Antibody Fv variants against a Pseudoxanthomonas monooxygenase

A cysteine near the end of a helix, with isoleucines for neighbours and charged residues farther out, marks the site we are looking at. The target is an antibiotic biosynthesis monooxygenase from Pseudoxanthomonas, and the binder is an antibody Fv. Every structure and every verdict on binding here comes from computation, and none from experiment.

Target sequence: MYPDTPPTSVSYRYGLATFIKVQEGARDAFIDVLGEVATVACQTPGCLDYIISLVPGEPHGVFVTEFWRSIDDQRGALHRPEIVALIERCSPLIDRVEQRALEPVA

Starting Fv: VH: EVQLVQSGAEVKKPGSSVKVSCKASGGSFRSDSYSWVRQAPGQGLEWMGVIAPTKGYDNYAQKFQGRVTITADESTSTAYMELSSLRSEDTAVYYCARTPNSEKYRYVLLYWGQGTLVTVSS VL: NFMLTQPHSVSESPGKTVTISCTRSSGDFNKKPLQWYQQRPGSAPTTVIYDANKRPSGVPDRFSGSIDSSSNSASLTISGLKTEDEADYYCQSLEPLQQVRVFGGGTKLTVL

Folding the sequences together gives this model.
């Protein structure tokens, strides 16, 4: 009835949830560039998912969910020169970013 | 009355590790983020990484990836930076800096510790 | 990552005005993650400008900041220079998606 042990995670996985508020009028351009990031990132071994979503009720909001085999894989992929260049093209389109790390349990 | 008080100066041999502490007082430790910034003698400021305890993430500058570990102990309101495989060029003053969890200052290294001199020599 | 370039040094007389530039190597500045820090010899840095042009409480209004869109550069302007303004000044920006912070190389201000 009561669990005796805490949930056991897989040996290692890393998740990241990111909410981005874009500048006025910038959302289409931002999604276009971020779509290139998603494509390049998920050609990398260790990328499990990289999903870009709109947020209902948030006309300037974009939400990204990423899942990786390890945090080191995510850091390694997102420091690749081609991804860094794409992310730098995103920077002026962004008003603010909020992130939260996730620890997958199922 | 936010204060950041760092551990004292250290002398280390090449190849060893150093762990510098940063005890925070005032404000909410858990909600804020903590960066580590170093400054070699006569040189500029160099950002090393950040931890955001409540948001559950950390990140490091690429130069330090694999050598630096930044942690936080919420029970003592203390952030830590550990740098491994020390070399002579790691001789520097190491600062902790605090970013409040607020819209106003969310990108600002607003409060700084006094700095910790780490000397790496034989 | 991008780089922030500052002049190595600037100098000006007491009572005059000085401007310190900060140029980004790639991409346009996002005004919000642009800060200026002052570091006096032997001391930790302190914030003098945040969000490109705003002052924290206690910073005199003779410190001001701006972005020049035509040259893609940021500037820290200090008017009515005092000898106590003699310090190193650093601009700092951040890549918002990765939360990676970058400092400029620093500018030594001499007040003569």
């Amino acid at each position: 009835m009561y669990p005796d042990t805490p949930p056991t995670s897989v040996s290692y996985r890393y998740g990241l949830a990111t909410f981005i508020k874009v500048q006025e009028g910038a959302r289409d351009a931002f999604i276009d560039v971020l779509g290139e990031v998603a494509t390049v990132a998920c050609q990398t071994p260790g990328c499990l998912d990289y999903i870009i979503s709109l947020v209902p009720g948030e006309p300037h909001g974009v939400f990204v969910t990423e899942f990786w085999r390890s945090i080191d894989d995510q850091r390694g992929a997102l420091h690749r020169p081609e991804i860094v260049a794409l992310i730098e093209r995103c920077s002026p389109l962004i008003d603010r970013v909020e992130q939260r790390a996730l620890e997958p349990v199922a | 009355e936010v204060q950041l008080v760092q551990s004292g100066a250290e002398v280390k041999k090449p190849g060893s590790s150093v762990k510098v502490s940063c005890k925070a007082s005032g404000g909410s430790f858990r909600s804020d983020s903590y960066s580590w910034v170093r400054q070699a003698p006569g040189q500029g400021l160099e950002w090393m990484g950040v931890i955001a305890p409540t948001k559950g993430y950390d990140n490091y500058a690429q130069k330090f990836q694999g050598r630096v570990t930044i942690t936080a102990d919420e029970s003592t309101s203390t952030a830590y930076m550990e740098l491994s495989s020390l070399r002579s060029e790691d001789t520097a003053v190491y600062y902790c800096a605090r970013t409040p969890n607020s819209e106003k200052y969310r990108y600002v290294l607003l409060y700084w510790g006094q700095g910790t001199l780490v000397t790496v020599s034989s | 990552n991008f780089m922030l370039t500052q002049p190595h040094s600037v100098s000006e007389s007491p009572g005059k005005t000085v401007t310190i530039s900060c140029t980004r190597s790639s991409g346009d500045f996002n005004k919000k993650p642009l800060q200026w820090y002052q570091q006096r010899p032997g001391s930790a840095p302190t914030t003098v400008i945040y969000d490109a042009n705003k002052r924290p409480s206690g910073v005199p209004d003779r410190f001001s900041g701006s972005i020049d869109s035509s040259s893609n550069s940021a500037s820290l302007t200090i008017s009515g220079l005092k000898t106590e303004d003699e310090a190193d000044y650093y601009c700092q920006s951040l890549e918002p998606l990765q939360q990676v912070r970058v400092f400029g190389g620093g500018t030594k201000l001499t007040v003569l």

Binder residues carry H: or L: for the heavy or light chain, and target residues have no prefix. Numbering runs sequentially along each chain. Each step mutates the best design so far, called the reference, and is compared with it.

In the starting model, CDR-L3 lies against the cysteine, C90, and against I20, I87, I94 and V97. CDR-L1 runs along the stretch from E88 to D95. On the heavy chain, CDR-H2 meets R75 and the backbone of A101, while CDR-H3 sits by R96.

Step 1. Were the binder to take on L:D28K, the predicted result would be better binding. This CDR-L1 residue rests against P92 whether it is aspartate or lysine. Elsewhere, H:R106 comes close to the like charge of R96, and L:L97 gives up a backbone hydrogen bond to Q99. Neither change looks helpful, so the contacts do not explain the gain. The variant becomes the reference.

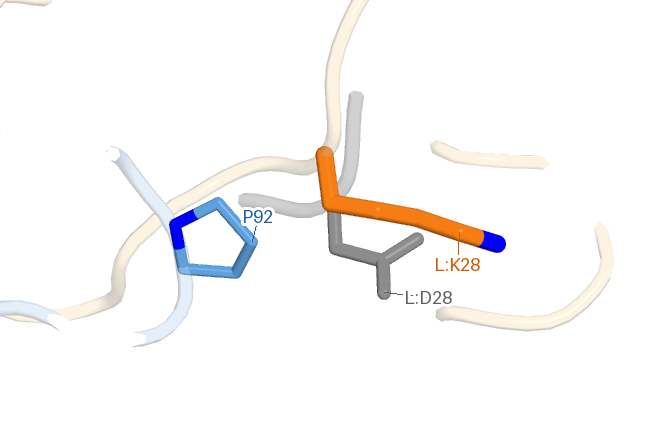
L:D28K beside P92, with the old side chain in gray, the new one in orange and the target in blue. Dashes in these pictures mark polar contacts in a single prediction; the description keeps to bonds found in a majority of the models.

Step 2. The modelled interface after H:Y107D is about as stable as before. The CDR-H3 tyrosine hydrogen-bonds to the backbone of V97, whereas the much shorter aspartate finds no lasting partner. L:P96 picks up contact with S91, and L:F2 loses its backbone hydrogen bond to E88. Either the tyrosine's bond is worth little or the changes offset one another. The reference stays.

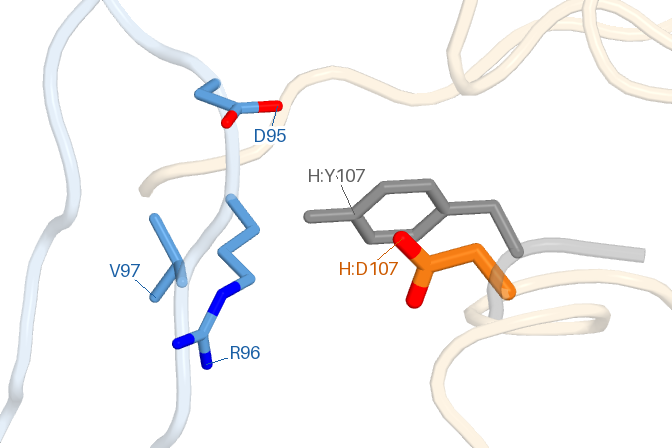
H:Y107D with target residues D95, R96 and V97.

Step 3. The predicted effect of H:K55W on binding, judged against the reference, is a reduction. This CDR-H2 position pairs its backbone with that of A101, a bond that survives the mutation. The tryptophan also leans on Q99 and R100, and L:L97 regains its backbone bond to Q99, but L:P96 comes away from V97. Perhaps fitting a bulky ring against polar residues costs better nonpolar packing under CDR-L3. The lysine is kept.

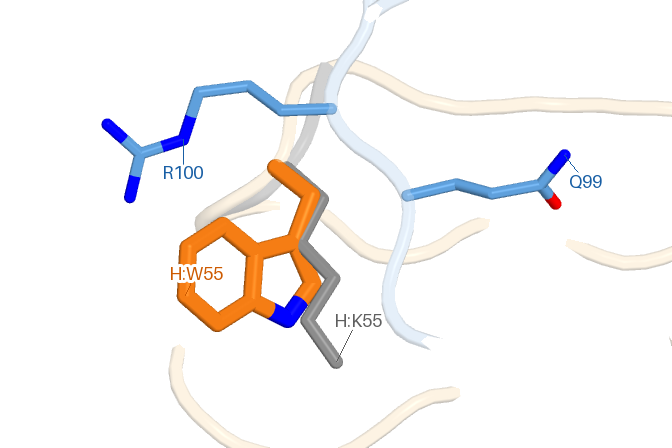
H:K55W alongside target residues Q99 and R100.

Step 4. With L:L97Q, the binder would be expected to suffer a large loss of binding. The CDR-L3 leucine nestles among I20, I87, C90 and I94. The glutamine variant cannot be placed reliably on the target, so there are no new contacts to read. The likely trouble is that an amide would shed water to enter this hydrophobic patch and find little there to hydrogen-bond with. The mutation is dropped.

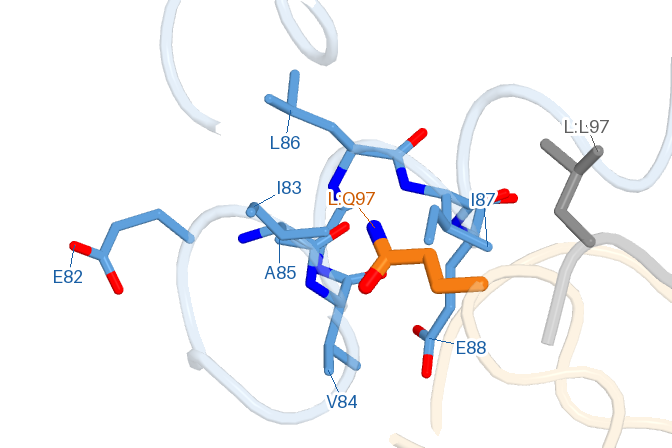
L:L97Q laid onto the reference pose, with the target stretch from E82 to E88.

Step 5. The interface after L:L97I is predicted to be less stable. Isoleucine still reaches I87 and I94 and makes a backbone hydrogen bond to Q99, but it misses I20 and C90. Nearby, L:E95 loses its hydrogen bond to S91. These isomers are similarly greasy, so shape is the probable cause: branching next to the backbone seems to fill the patch less well than branching one carbon farther out. Leucine stays.

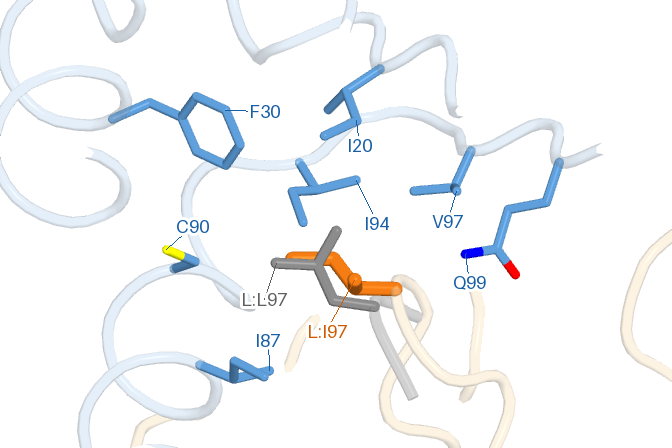
L:L97I among target residues I20, F30, I87, C90, I94, V97 and Q99.

Step 6. The computed effect of H:E103D on binding is neutral. The CDR-H3 glutamate only grazes R96, and aspartate, a methylene shorter, has no persistent contact at all. Opposite charges in the same neighbourhood need not form a useful salt bridge, and there was apparently little here to lose. The reference is unchanged.

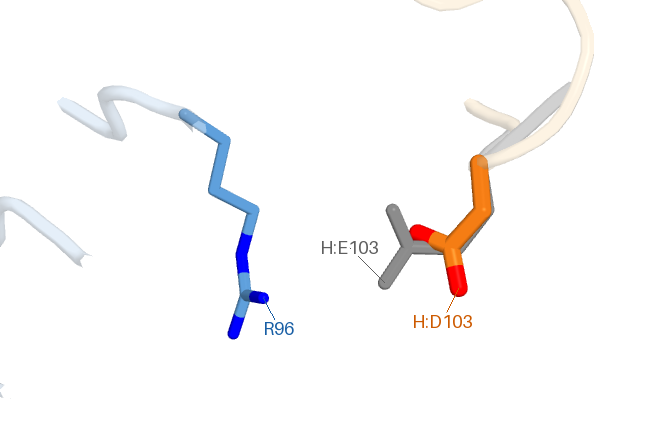
H:E103D and target residue R96.

Step 7. Were the binder to carry L:E95N + L:Q98L, the predicted result would be weaker binding. In CDR-L3, L:E95 lies against I87 and E88 and hydrogen-bonds to S91, although it shares the charge of E88. Asparagine instead touches S91 and bonds to the I87 backbone. Leucine in place of L:Q98 keeps the I87 contact but loses the hydrogen bond to the L78 backbone. The changes spread: L:F2 and L:S26 lose their bonds to E88, which gains a salt bridge with L:R24, while L:L97 trades C90 for V97 and H:E103 approaches the like charge of E98. The disturbed polar network may be responsible, but neither mutation can be blamed alone. Neither is kept.

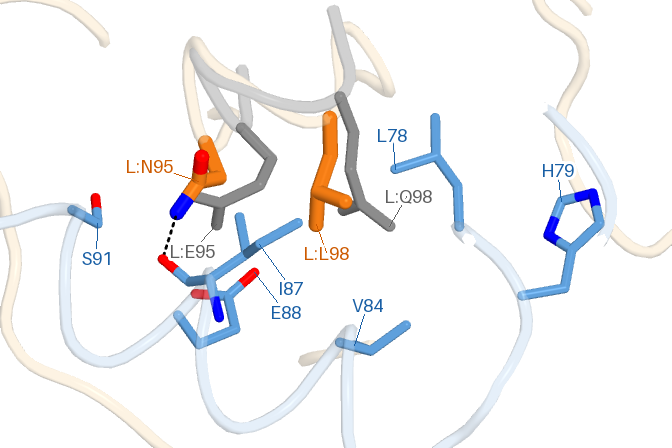
L:E95N + L:Q98L with target residues L78, H79, V84, I87, E88 and S91.

Step 8. The modelled interface after L:G27E is less stable. The CDR-L1 glycine just brushes E88, whereas glutamate lies against both E88 and R89. Its neighbour L:K28 loses contact with P92, though L:L97 gains the backbone bond to Q99. An added acid beside E88 may be unwelcome, or the loop may need glycine's conformational freedom. Glycine is retained.

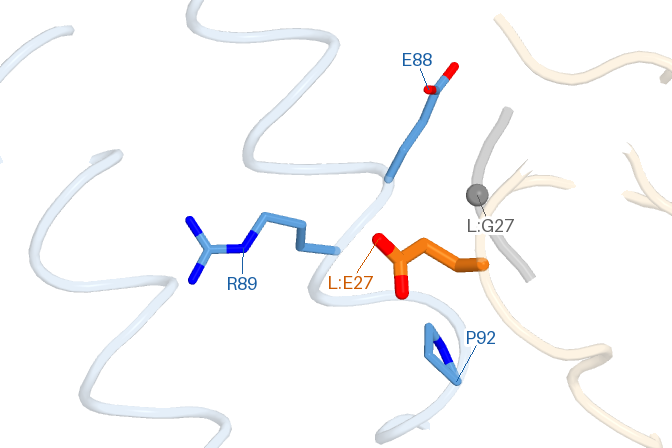
L:G27E near target residues E88, R89 and P92.

Step 9. The predicted effect of L:P33F on binding is a large improvement. Proline at this CDR-L1 position makes no sustained contact, but phenylalanine reaches I94, which L:P96 and L:L97 already touch. The ring plausibly extends the hydrophobic centre of the interface, and removing proline may also relax the loop. H:R106 slips off R96, which does not cancel the gain. This variant becomes the reference.

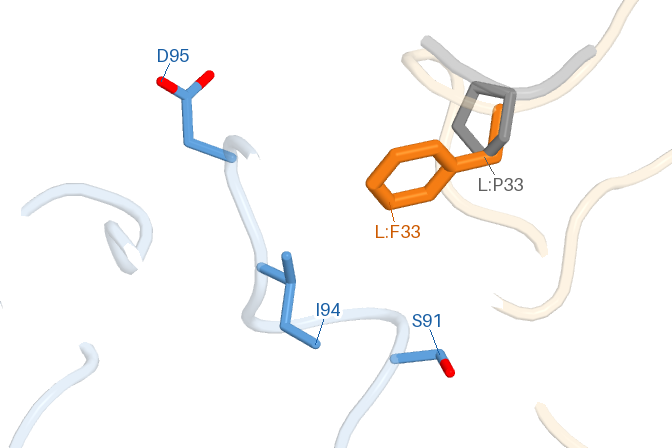
L:P33F with target residues S91, I94 and D95.

Step 10. With L:K32L + L:L97A, the expected result would be far weaker binding. In the reference, L:K32 in CDR-L1 forms a salt bridge with D95, and L:L97 sits against I87, C90 and I94. No trustworthy pose emerges for the variant. Leucine cannot replace the lysine's charge, and alanine is presumably too small to cover the patch. The alanine fits the earlier sensitivity of L:L97, but the two costs cannot be separated. The pair is discarded.

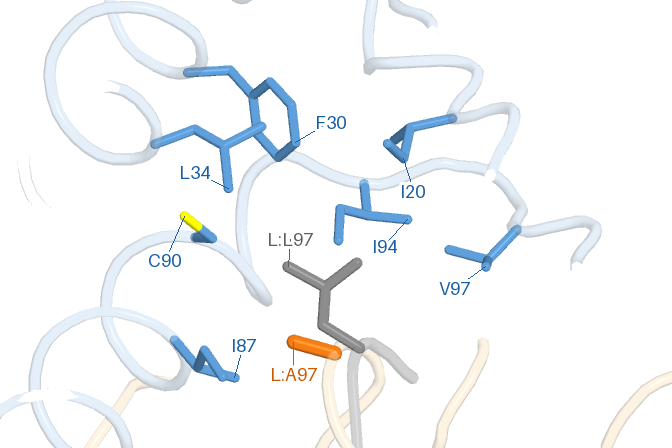
L:L97A laid onto the reference pose, amid target residues I20, F30, L34, I87, C90, I94 and V97.

Step 11. The interface after H:T54E is computed to be about as stable as before. The CDR-H2 threonine hardly reaches R100. With glutamate there is a backbone hydrogen bond to that arginine, and H:R106 settles back against R96. No salt bridge to R100 appears, which may be why the complementary charge brings no clear benefit. The reference stands.

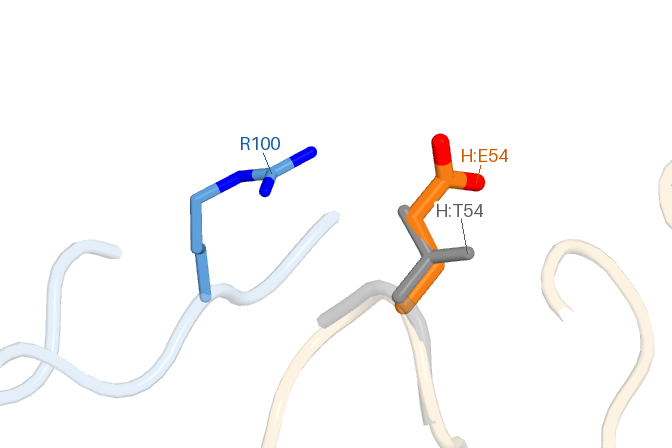
H:T54E beside target residue R100.

Step 12. Judged against the reference, the predicted effect of L:Q98I is neutral. Isoleucine stays against L78 but gives up the glutamine's hydrogen bond to the L78 backbone and its contact with I87. Meanwhile H:R106 returns to R96, and L:L97 makes its backbone bond to Q99. This tolerance hints that L:E95N mattered in step 7, although both the replacement and the reference differ here. Glutamine is kept.

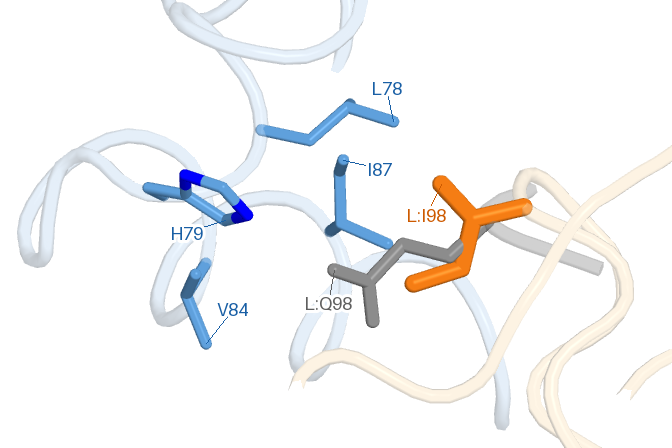
L:Q98I with target residues L78, H79, V84 and I87.

Step 13. Were the binder to take on H:T54E + H:Y57T, binding would be predicted to improve. Both lie in CDR-H2. This time the glutamate only skims R100, as the threonine did. H:Y57 rests on Q99, whereas its smaller replacement makes just glancing contact with L16 and A101. Since H:T54E alone is neutral on the same reference, the gain points to H:Y57T, either by itself or together with the glutamate. The contacts offer no clear reason for it. Both mutations enter the reference.

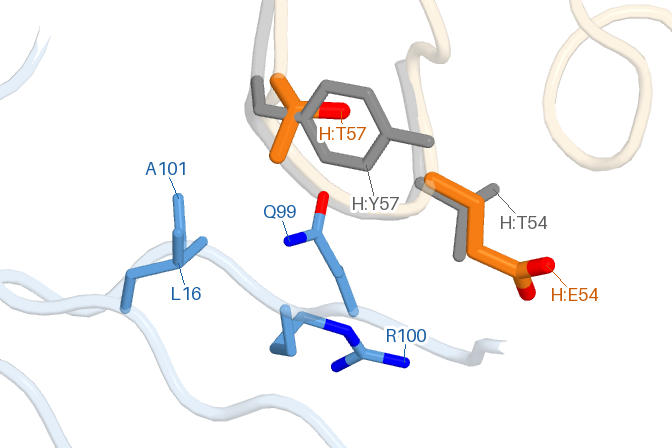
H:T54E + H:Y57T with target residues L16, Q99, R100 and A101.

Step 14. The interface after H:D58R + L:L97N is predicted to be far less stable. H:D58 in CDR-H2 holds R75 through a salt bridge and a backbone hydrogen bond, while L:L97 covers I87, C90 and I94. The variant's placement is too uncertain to interpret. In the old pose, arginine would face another arginine and a polar amide would face the hydrophobic patch, so either mutation could be damaging. Neither is carried forward.

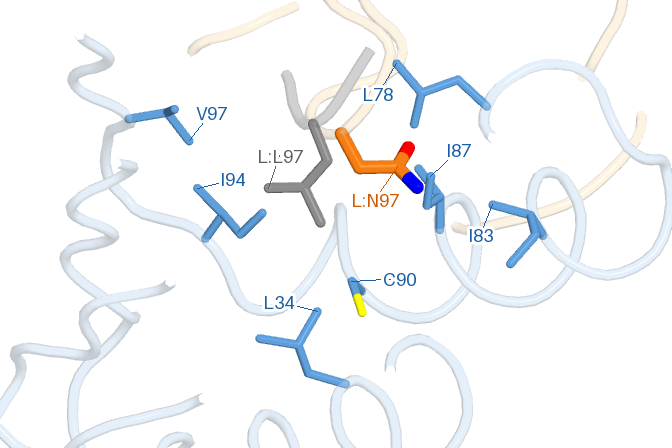
L:L97N laid onto the reference pose, with target residues L34, L78, I83, I87, C90, I94 and V97.

Step 15. The computed effect of H:Y107D on the current reference is neutral. Here the tyrosine lies against R96 as well as bonding to the V97 backbone, and aspartate maintains neither contact. The agreement with step 2 suggests that this side chain adds little on balance, however well placed it looks. The reference keeps its tyrosine.

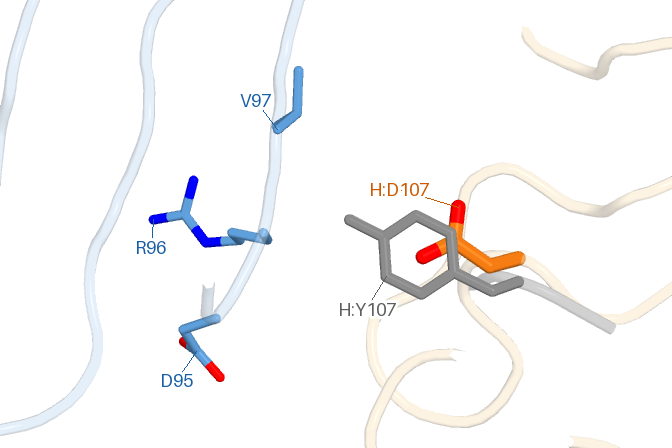
H:Y107D shown with target residues D95, R96 and V97.

The best design of the series is the one from step 13, carrying L:D28K + L:P33F + H:T54E + H:Y57T. Its predicted binding is far better than that of the start, and its interface is modelled with confidence.

Final Fv: VH: EVQLVQSGAEVKKPGSSVKVSCKASGGSFRSDSYSWVRQAPGQGLEWMGVIAPEKGTDNYAQKFQGRVTITADESTSTAYMELSSLRSEDTAVYYCARTPNSEKYRYVLLYWGQGTLVTVSS VL: NFMLTQPHSVSESPGKTVTISCTRSSGKFNKKFLQWYQQRPGSAPTTVIYDANKRPSGVPDRFSGSIDSSSNSASLTISGLKTEDEADYYCQSLEPLQQVRVFGGGTKLTVL

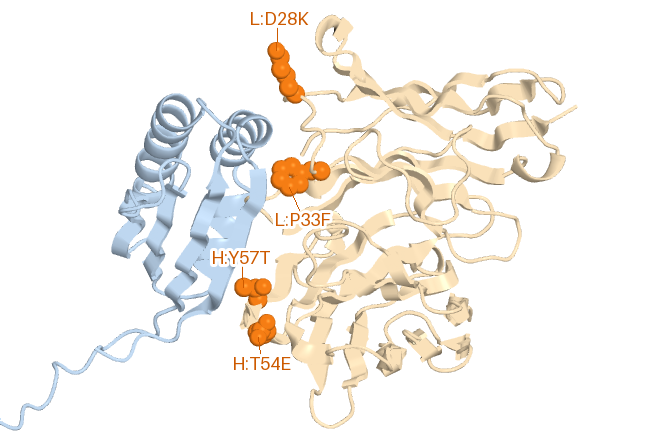
The whole final complex, with the target in pale blue, the binder in pale orange and the side chains that differ from the start as orange spheres.

What the predictions favor on this target is well-fitted hydrophobic cover for I87, C90 and I94. L:L97 is preferred over every replacement tried, even isoleucine. L:P96 lies beside it on I94 and V97, and an aromatic ring at L:F33, also reaching I94, gives the largest predicted gain.

Around that centre, the favored design matches charges, with H:D58 against R75 and L:K32 against D95, although neither is tested alone. It also keeps hydrogen bonds from L:F2 and L:S26 to E88, from L:E95 to S91, and from the H:K55 backbone to A101. The predictions prefer lysine to aspartate at L:K28, and favor H:E54 paired with the small H:T57, for reasons the contacts leave open. H:E103, H:Y107 and L:Q98 tolerate the single mutations tried.

The changes to avoid, on these predictions, are a polar or beta-branched residue in place of L:L97, tryptophan at H:K55 and glutamate at L:G27. Shrinking L:L97, removing either salt bridge and replacing L:E95 are also suspect, though that evidence comes only from paired mutations.